Substitutions in a nanobody directed at an L7Ae family protein

The target is a ribosomal L7Ae/L30e/S12e/Gadd45 family protein from Alkalibacillus: MSYEKVVKAQKRLKIGAKQVQKAIKHGEALEVVIATDAERHVTDKIVDVAENHQIPVIEVDSMKELGQASGIDVNAATVAITK

The starting binder is a nanobody (VHH) of 126 residues: QVQLQESGGGLVQAGGSLRLSCAASERTSSIKTMGWFRQGPGKEREFAAAISGRSGKTYYADSVKGRFTISRDNDKNTVYLQMNSLKPDDTAVYYCAATEVYGPLYLANEANVDYWGQGTQVTVSS

Backbone model:
């Protein structure tokens, strides 16, 4: 379910905790994806910021798969799907 | 299959209090946000309250804010709605609702609800 949305949104992605938080705060994020095998303190921060800005958060199970879906060669803890 | 079971409804005098509970019939990690909707006589079903299963953040409809408190059990897929200072206008069937996405405001849109309970009647007499 969730990885396909990321694959389809290739040009409309922000990748990584800092970029995702910035996208949320700037009103650019439509949805946020987090990987459950990422460090909990990282994903807790993202969920907190997203929920404070009323942005839905979708969980996926693998940083590796999320990185691959995002088109990068490394793991991704979180991505934002933007406008 | 996820089933939501409400309990705690009943008859109460205006100004009184009532506590509703909603439990999932099965443990499931797919439920991320839970909350309550209500439908009064002759009215459309409307959102009342929601709570995130991860952050514990809440969101309330203006009509219940300050009088209702939503909470959850950390070890179980159970949420509670404490209803204080009840008014006759609070008379409704109260439905437990849940979604697979984190976001109390996300759940507030009825179209985003993935699972519904059967409903429990709350009647507030004047």
């Amino acid at each position: 379910m969730s990885y396909e949305k990321v694959v389809k949104a290739q040009k409309r992605l922000k990748i990584g905790a800092k970029q995702v938080q910035k996208a949320i705060k700037h009103g650019e994020a439509l949805e946020v994806v987090i990987a459950t095998d990422a460090e909990r303190h990282v994903t807790d921060k993202i969920v907190d910021v997203a929920e404070n800005h009323q942005i839905p958060v979708i969980e996926v199970d693998s940083m590796k798969e999320l990185g691959q879906a995002s088109g990068i060669d490394v793991n991704a803890a979180t991505v934002a799907i933007t406008k | 299959q996820v089933q939501l079971q409400e309990s705690g409804g009943g008859l109460v005098q205006a100004g009184g209090s009532l506590r509703l509970s909603c439990a999932a019939s099965e443990r499931t990690s797919s439920i991320k946000t839970m909350g309550w909707f209500r439908q009064g006589p002759g009215k459309e079903r409307e959102f009342a309250a929601a709570i995130s299963g991860r952050s514990g953040k809440t969101y309330y409809a203006d009509s219940v804010k300050g009088r209702f408190t939503i909470s959850r059990d950390n070890d179980k897929n159970t949420v509670y709605l404490q209803m204080n200072s009840l008014k006759p206008d609070d008379t409704a069937v109260y439905y437990c609702a849940a979604t697979e996405v984190y976001g109390p405001l996300y759940l507030a849109n009825e179209a985003n609800v993935d699972y519904w309970g059967q409903g429990t009647q709350v009647t507030v007499s004047s």

The site spans a helix, a loop and a strand of the target. It is largely acidic, through Asp44, Asp48 and Glu51 on the helix and Glu59 on the strand, while Val47, Pro56 and Val57 offer nonpolar surface. The nanobody's CDR2 faces the helix, CDR3 meets the loop and strand, and CDR1 reaches Glu59. Numbering is sequential along each chain and follows no antibody scheme.

All structures are computed, as is every verdict on whether binding rises, falls or holds; nothing is measured. Each step modifies the reference, the best design so far, and is compared with it.

1. V101T gives a poorer predicted binder than the starting design. Val101 in CDR3 rests against the target's Pro56, and the variant cannot be placed reliably on the target. Threonine has nearly the shape of valine but trades a methyl for a hydroxyl, which probably suits the nonpolar proline ring less well.

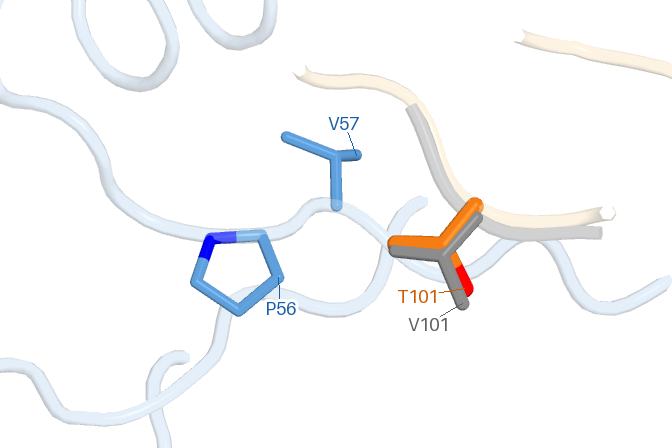
V101T near Pro56 and Val57, with the old side chain in gray, the new one in orange and target residues in blue. Here and below, any dashes link polar atoms that lie close in one sampled model; a bond that most other predictions lack is treated as absent in the text.

2. P104Y is predicted to diminish binding. Pro104 in CDR3 only grazes the target's Glu51, and no dependable complex emerges with tyrosine. So light a contact explains little; proline may matter because its ring restricts the shape of the loop.

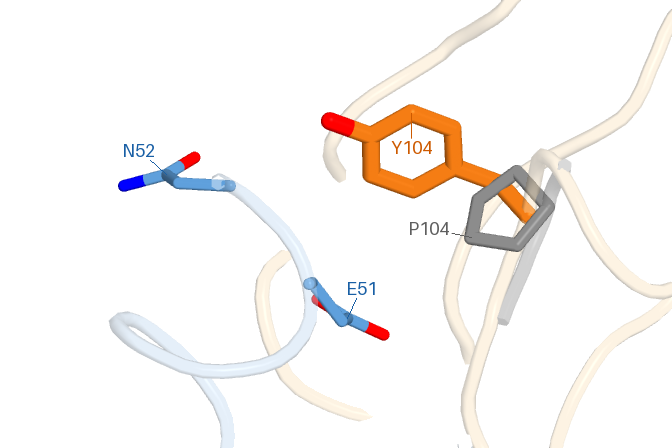
P104Y beside the target's Glu51 and Asn52.

3. G103N underperforms in silico. Gly103, also in CDR3, makes only marginal contact with the target's Glu51, and the variant's binding geometry is uncertain. Glycine fits tight spaces and unusual backbone angles, and either property could be needed here.

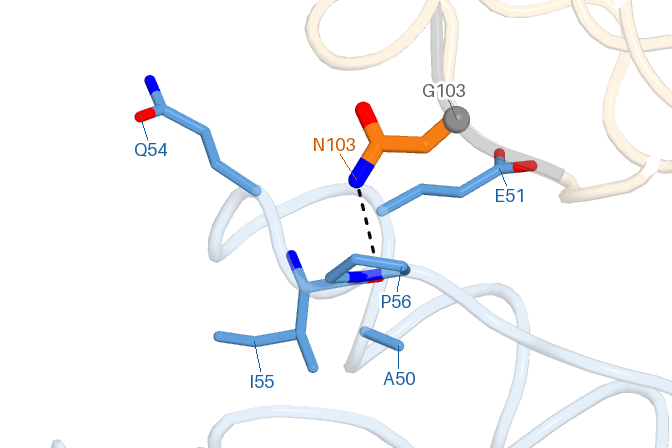
G103N with the target's Glu51, Gln54, Ile55 and Pro56.

4. K57N + Y102K + G103A is a predicted loss. In the reference, Lys57 of CDR2 forms a salt bridge with the target's Asp48 and a hydrogen bond with Asn52. Tyr102 of CDR3 lies along the target strand, pairing backbone to backbone with Val57 and hydrogen bonding to Glu59. With both replaced and a methyl added at binder position 103, the model finds no convincing arrangement, and no single substitution can be blamed.

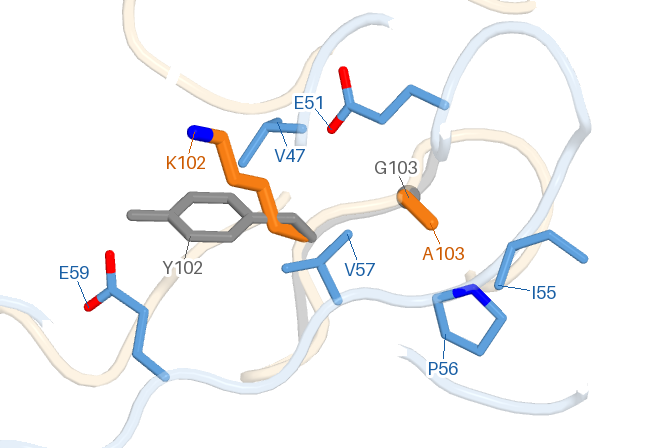
Y102K and G103A, overlaid on the reference pose, near the target's Val47, Glu51, Val57 and Glu59.

5. S52K + S55R + V101G is predicted to bind more weakly. Ser52 and Ser55 of CDR2 both hydrogen bond to the target's Glu51, while the binder's Val101 covers Pro56. The variant has no reliable placement. Positive charges might seem suited to an acidic helix, but long side chains may fail to reproduce the serines' close bonds, and removing the valine could also account for the result.

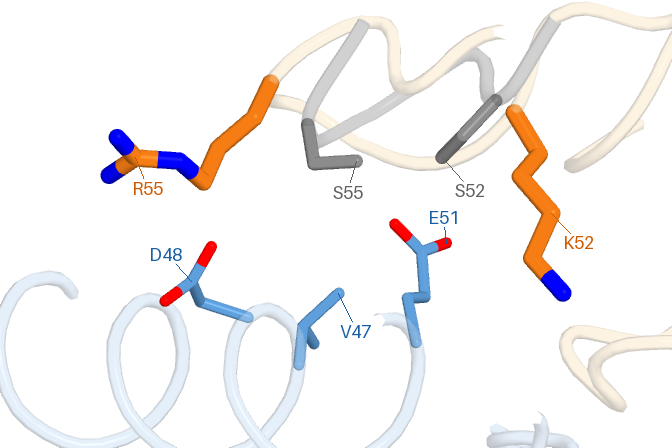
S55R and S52K, overlaid on the reference pose, with the target's Val47, Asp48 and Glu51.

6. L105V brings a large predicted gain and becomes the reference. This CDR3 position leans on the target's Gln54 both before and after, so the contacts do not explain the difference. Valine, shorter and branched nearer the backbone, may fit more comfortably or steady the loop.

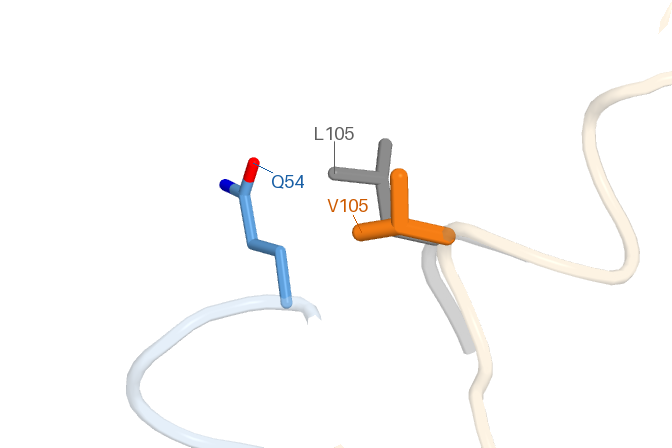
L105V next to the target's Gln54.

7. V105R makes a far poorer predicted binder. The compact valine against the target's Gln54 gives way to a long, charged side chain, and the complex is no longer modelled with confidence. Together with step 6, this suggests that the position favors a small nonpolar residue.

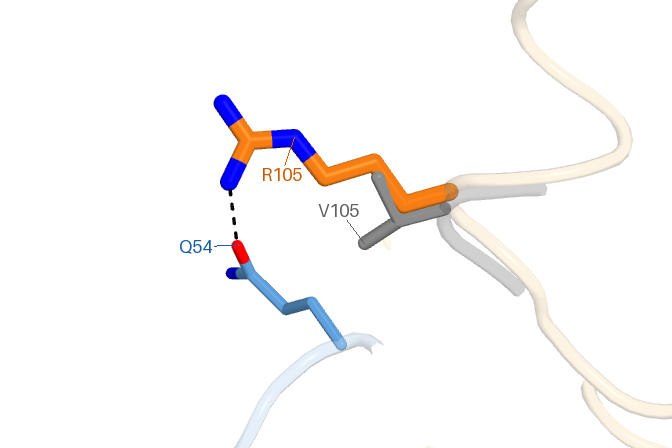
V105R and the target's Gln54.

8. S52R is predicted to diminish binding sharply. The binder loses the hydroxyl that bonds to the target's Glu51, and no trustworthy pose remains. Arginine could in principle pair with glutamate, but the space that serine fills is probably too small for it. Opposite charges help only when the geometry lets them meet.

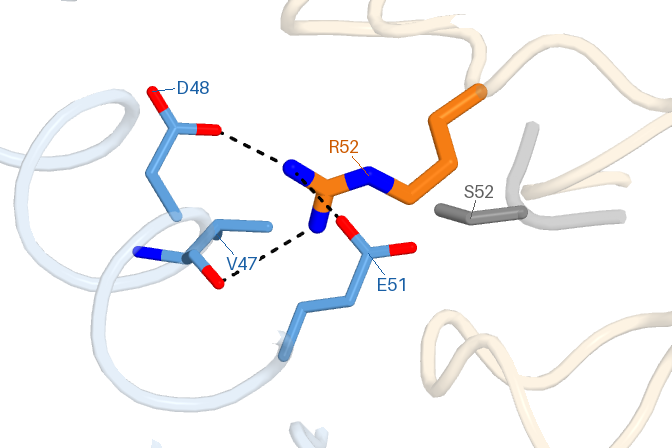
S52R facing the target's Val47, Asp48 and Glu51.

9. R54H is predicted to bind much more tightly and joins L105V in the reference. Arg54 of CDR2 forms salt bridges with the target's Asp44 and Glu59 and a hydrogen bond with Thr43, but it also presses against the positively charged Arg40. His54 instead sits against Asp44, Val47 and Glu51 and hydrogen bonds to Asp48, while the binder's Tyr102 gains contact with Val47. Relief of charge repulsion and a closer fit to the helix plausibly outweigh the lost salt bridges.

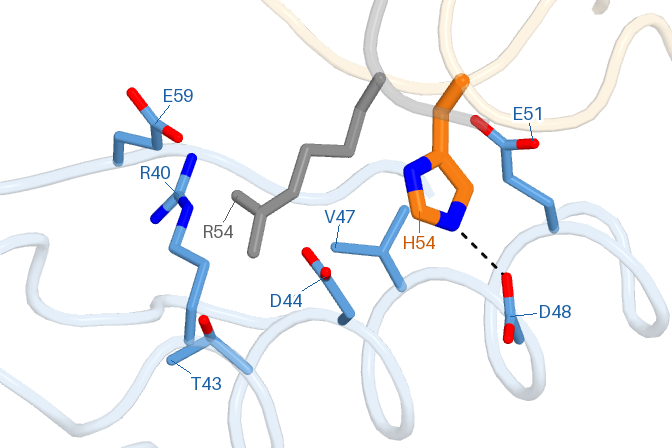
R54H among the target's Arg40, Asp44, Val47, Asp48, Glu51 and Glu59.

10. K32N + S55N + G103N is a large predicted loss. In the reference, Lys32 of CDR1 forms a salt bridge with the target's Glu59, and Ser55 of CDR2 bonds to Glu51. The variant's contacts cannot be assigned with confidence. Neutral asparagine cannot keep the salt bridge, and G103N is unfavorable alone in step 3, so several effects may add up.

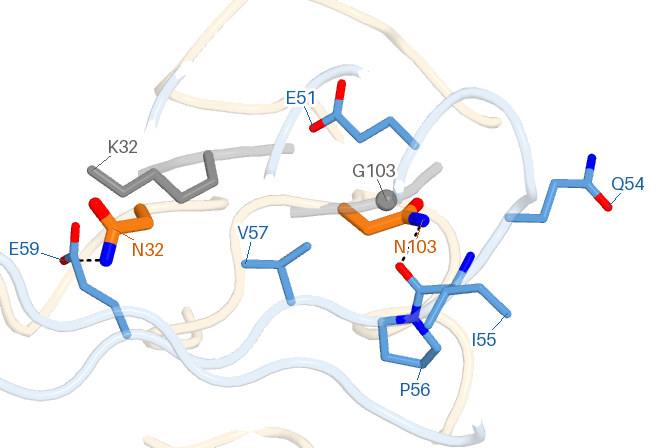
G103N and K32N with the target's Glu51, Pro56, Val57 and Glu59.

11. S52R + Y102H + Y106F underperforms badly in silico. The substitutions affect Ser52's bond to the target's Glu51, Tyr102's contacts across the helix and strand, and Tyr106's seat on the target's Pro56. No well-defined complex results. Since S52R alone causes a large predicted loss, this step says little about either aromatic replacement.

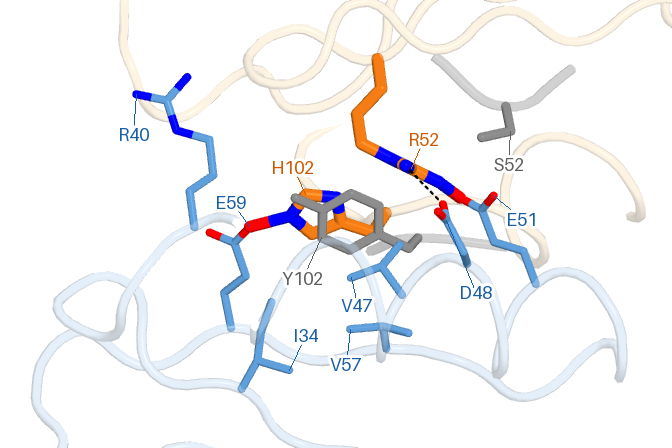
Y102H and S52R near the target's Val47, Asp48, Glu51, Val57 and Glu59.

12. G103S is predicted to bind more weakly. Where the binder's glycine just brushes the target's Glu51, serine settles against Pro56, so an added contact need not be a benefit. As with asparagine, a side chain here may crowd the interface or strain the CDR3 backbone.

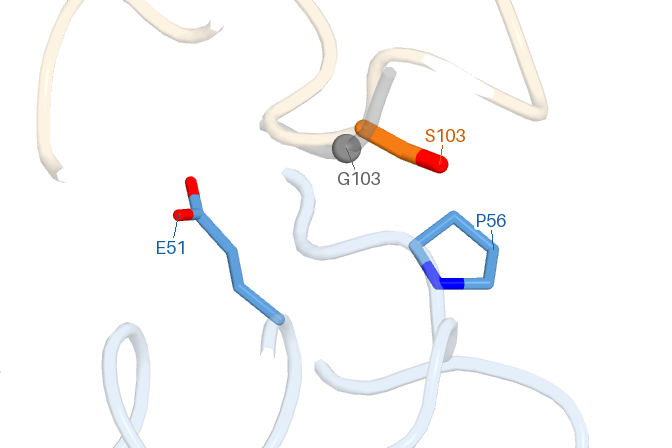
G103S beside the target's Glu51 and Pro56.

13. S55N yields a poorer predicted binder. Asn55 keeps the hydrogen bond to the target's Glu51 and adds one to Asp48. Elsewhere in the binder, His54 gains packing against Asp48, and the Gly103 backbone bonds to Glu51. These contacts do not account for the outcome, though fitting a larger polar group and stripping its water may cost more than the new bonds return.

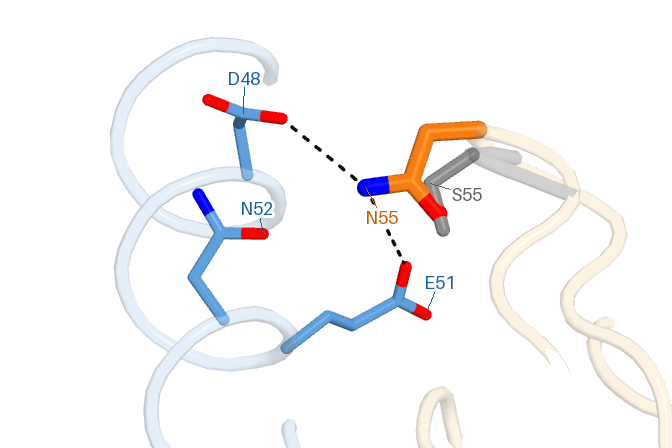
S55N with the target's Asp48, Glu51 and Asn52.

14. Y102W is predicted to diminish binding greatly. Trp102 retains the backbone pairing with the target's Val57, the packing against Val47 and Val57, and a hydrogen bond to Glu59. It no longer packs against Glu59, while the binder's His54 picks up packing against Asp48. These changes are modest for so large an effect; perhaps the bigger ring matches this surface less precisely than tyrosine.

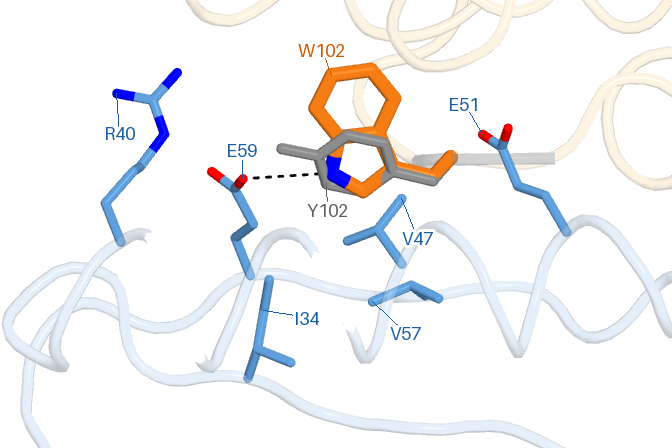
Y102W among the target's Ile34, Arg40, Val47, Glu51, Val57 and Glu59.

15. K32N + K57Q + Y102V is predicted to bind far more weakly. In the reference, Lys32 and Tyr102 both hold the target's Glu59, and Lys57 by now simply lies against Glu51 and Asn52. The variant finds no credible position on the target. Losing both side-chain partners of Glu59 is a plausible cause, although the substitutions are not separated.

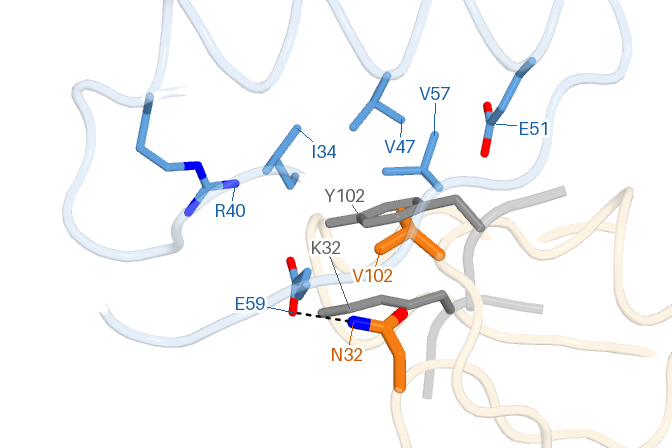
Y102V and K32N near the target's Val47, Glu51, Val57 and Glu59.

16. G53L + K57L + E110P outperforms the reference in silico, and all three substitutions are carried forward. Leu57 keeps lysine's contact with the target's Glu51 but not with Asn52, and the binder's Tyr102 takes over from His54 in packing against Glu51. Positions 53 in CDR2 and 110 in CDR3 have no consistent contact with the target before or after, so any contribution is presumably indirect, perhaps through loop shape. The credit belongs to the set as a whole.

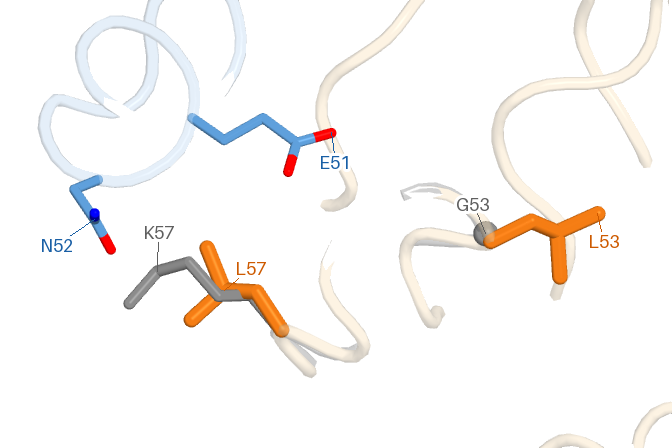
K57L and G53L with the target's Glu51 and Asn52.

17. H54V produces a large predicted loss. His54 rests on the target's Asp44 and Val47 and bonds to Asp48, whereas valine scarcely reaches Glu51. The binder's Lys32 also loses its packing against Glu59. Valine's side chain cannot hydrogen bond and seems too short here, so histidine may offer the needed reach without arginine's charge conflict.

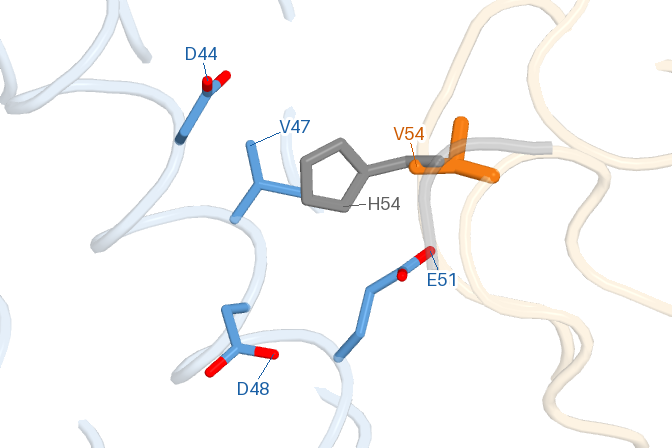
H54V opposite the target's Asp44, Val47, Asp48 and Glu51.

18. S55D gives a much poorer predicted binder. Serine's hydrogen bond to the target's Glu51 is replaced by a negative charge close to both Asp48 and Glu51. Repulsion probably explains why aspartate carries a heavier penalty than the similarly sized, neutral asparagine of step 13.

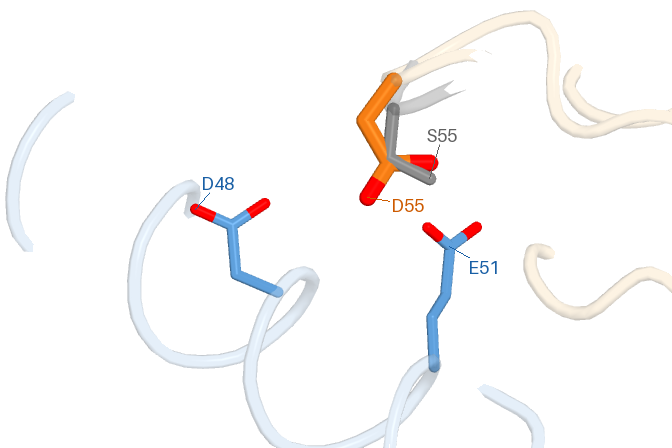
S55D beside the target's Asp48 and Glu51.

The best design is the reference from step 16, carrying G53L + R54H + K57L + L105V + E110P. It is a far better predicted binder than the starting nanobody, and its interface is modelled with confidence.

Its sequence is: QVQLQESGGGLVQAGGSLRLSCAASERTSSIKTMGWFRQGPGKEREFAAAISLHSGLTYYADSVKGRFTISRDNDKNTVYLQMNSLKPDDTAVYYCAATEVYGPVYLANPANVDYWGQGTQVTVSS

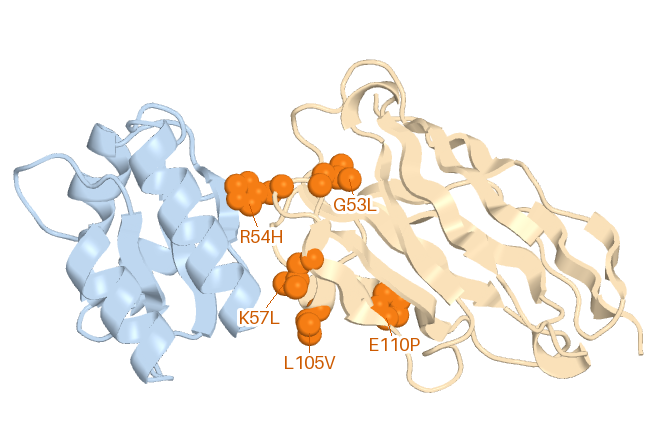
The final complex, with the target in pale blue, the binder in pale orange and side chains that differ from the start as orange spheres.

Against the target's acidic helix, the predictions favor well-fitted hydrogen bond donors over long, positive side chains. In CDR2, Ser52 and Ser55 bond to the target's Glu51, and His54 covers Asp44 and Val47 while bonding to Asp48. The binder's Leu57 also contacts Glu51, though it is supported only in combination with Leu53 and Pro110.

Along the target's strand and loop, the predictions favor tyrosine at binder position 102, pairing with the backbone of Val57, touching Val47 and Glu51, and sharing Glu59 with the salt bridge from the binder's Lys32. Nonpolar contacts complete the surface: Val101 on the target's Pro56 and Ile58, Tyr106 on Pro56, and the compact Val105 on Gln54. Gly103, whose backbone bonds to the target's Glu51 in the final model, and Pro104 are best retained.

The models argue against arginine at binder positions 52, 54 and 105, valine at 54, a larger or acidic residue at 55, threonine at 101, tryptophan at 102 and an added side chain at 103. At this site, side-chain size and fit appear to guide predicted binding better than extra contacts or opposite charge alone.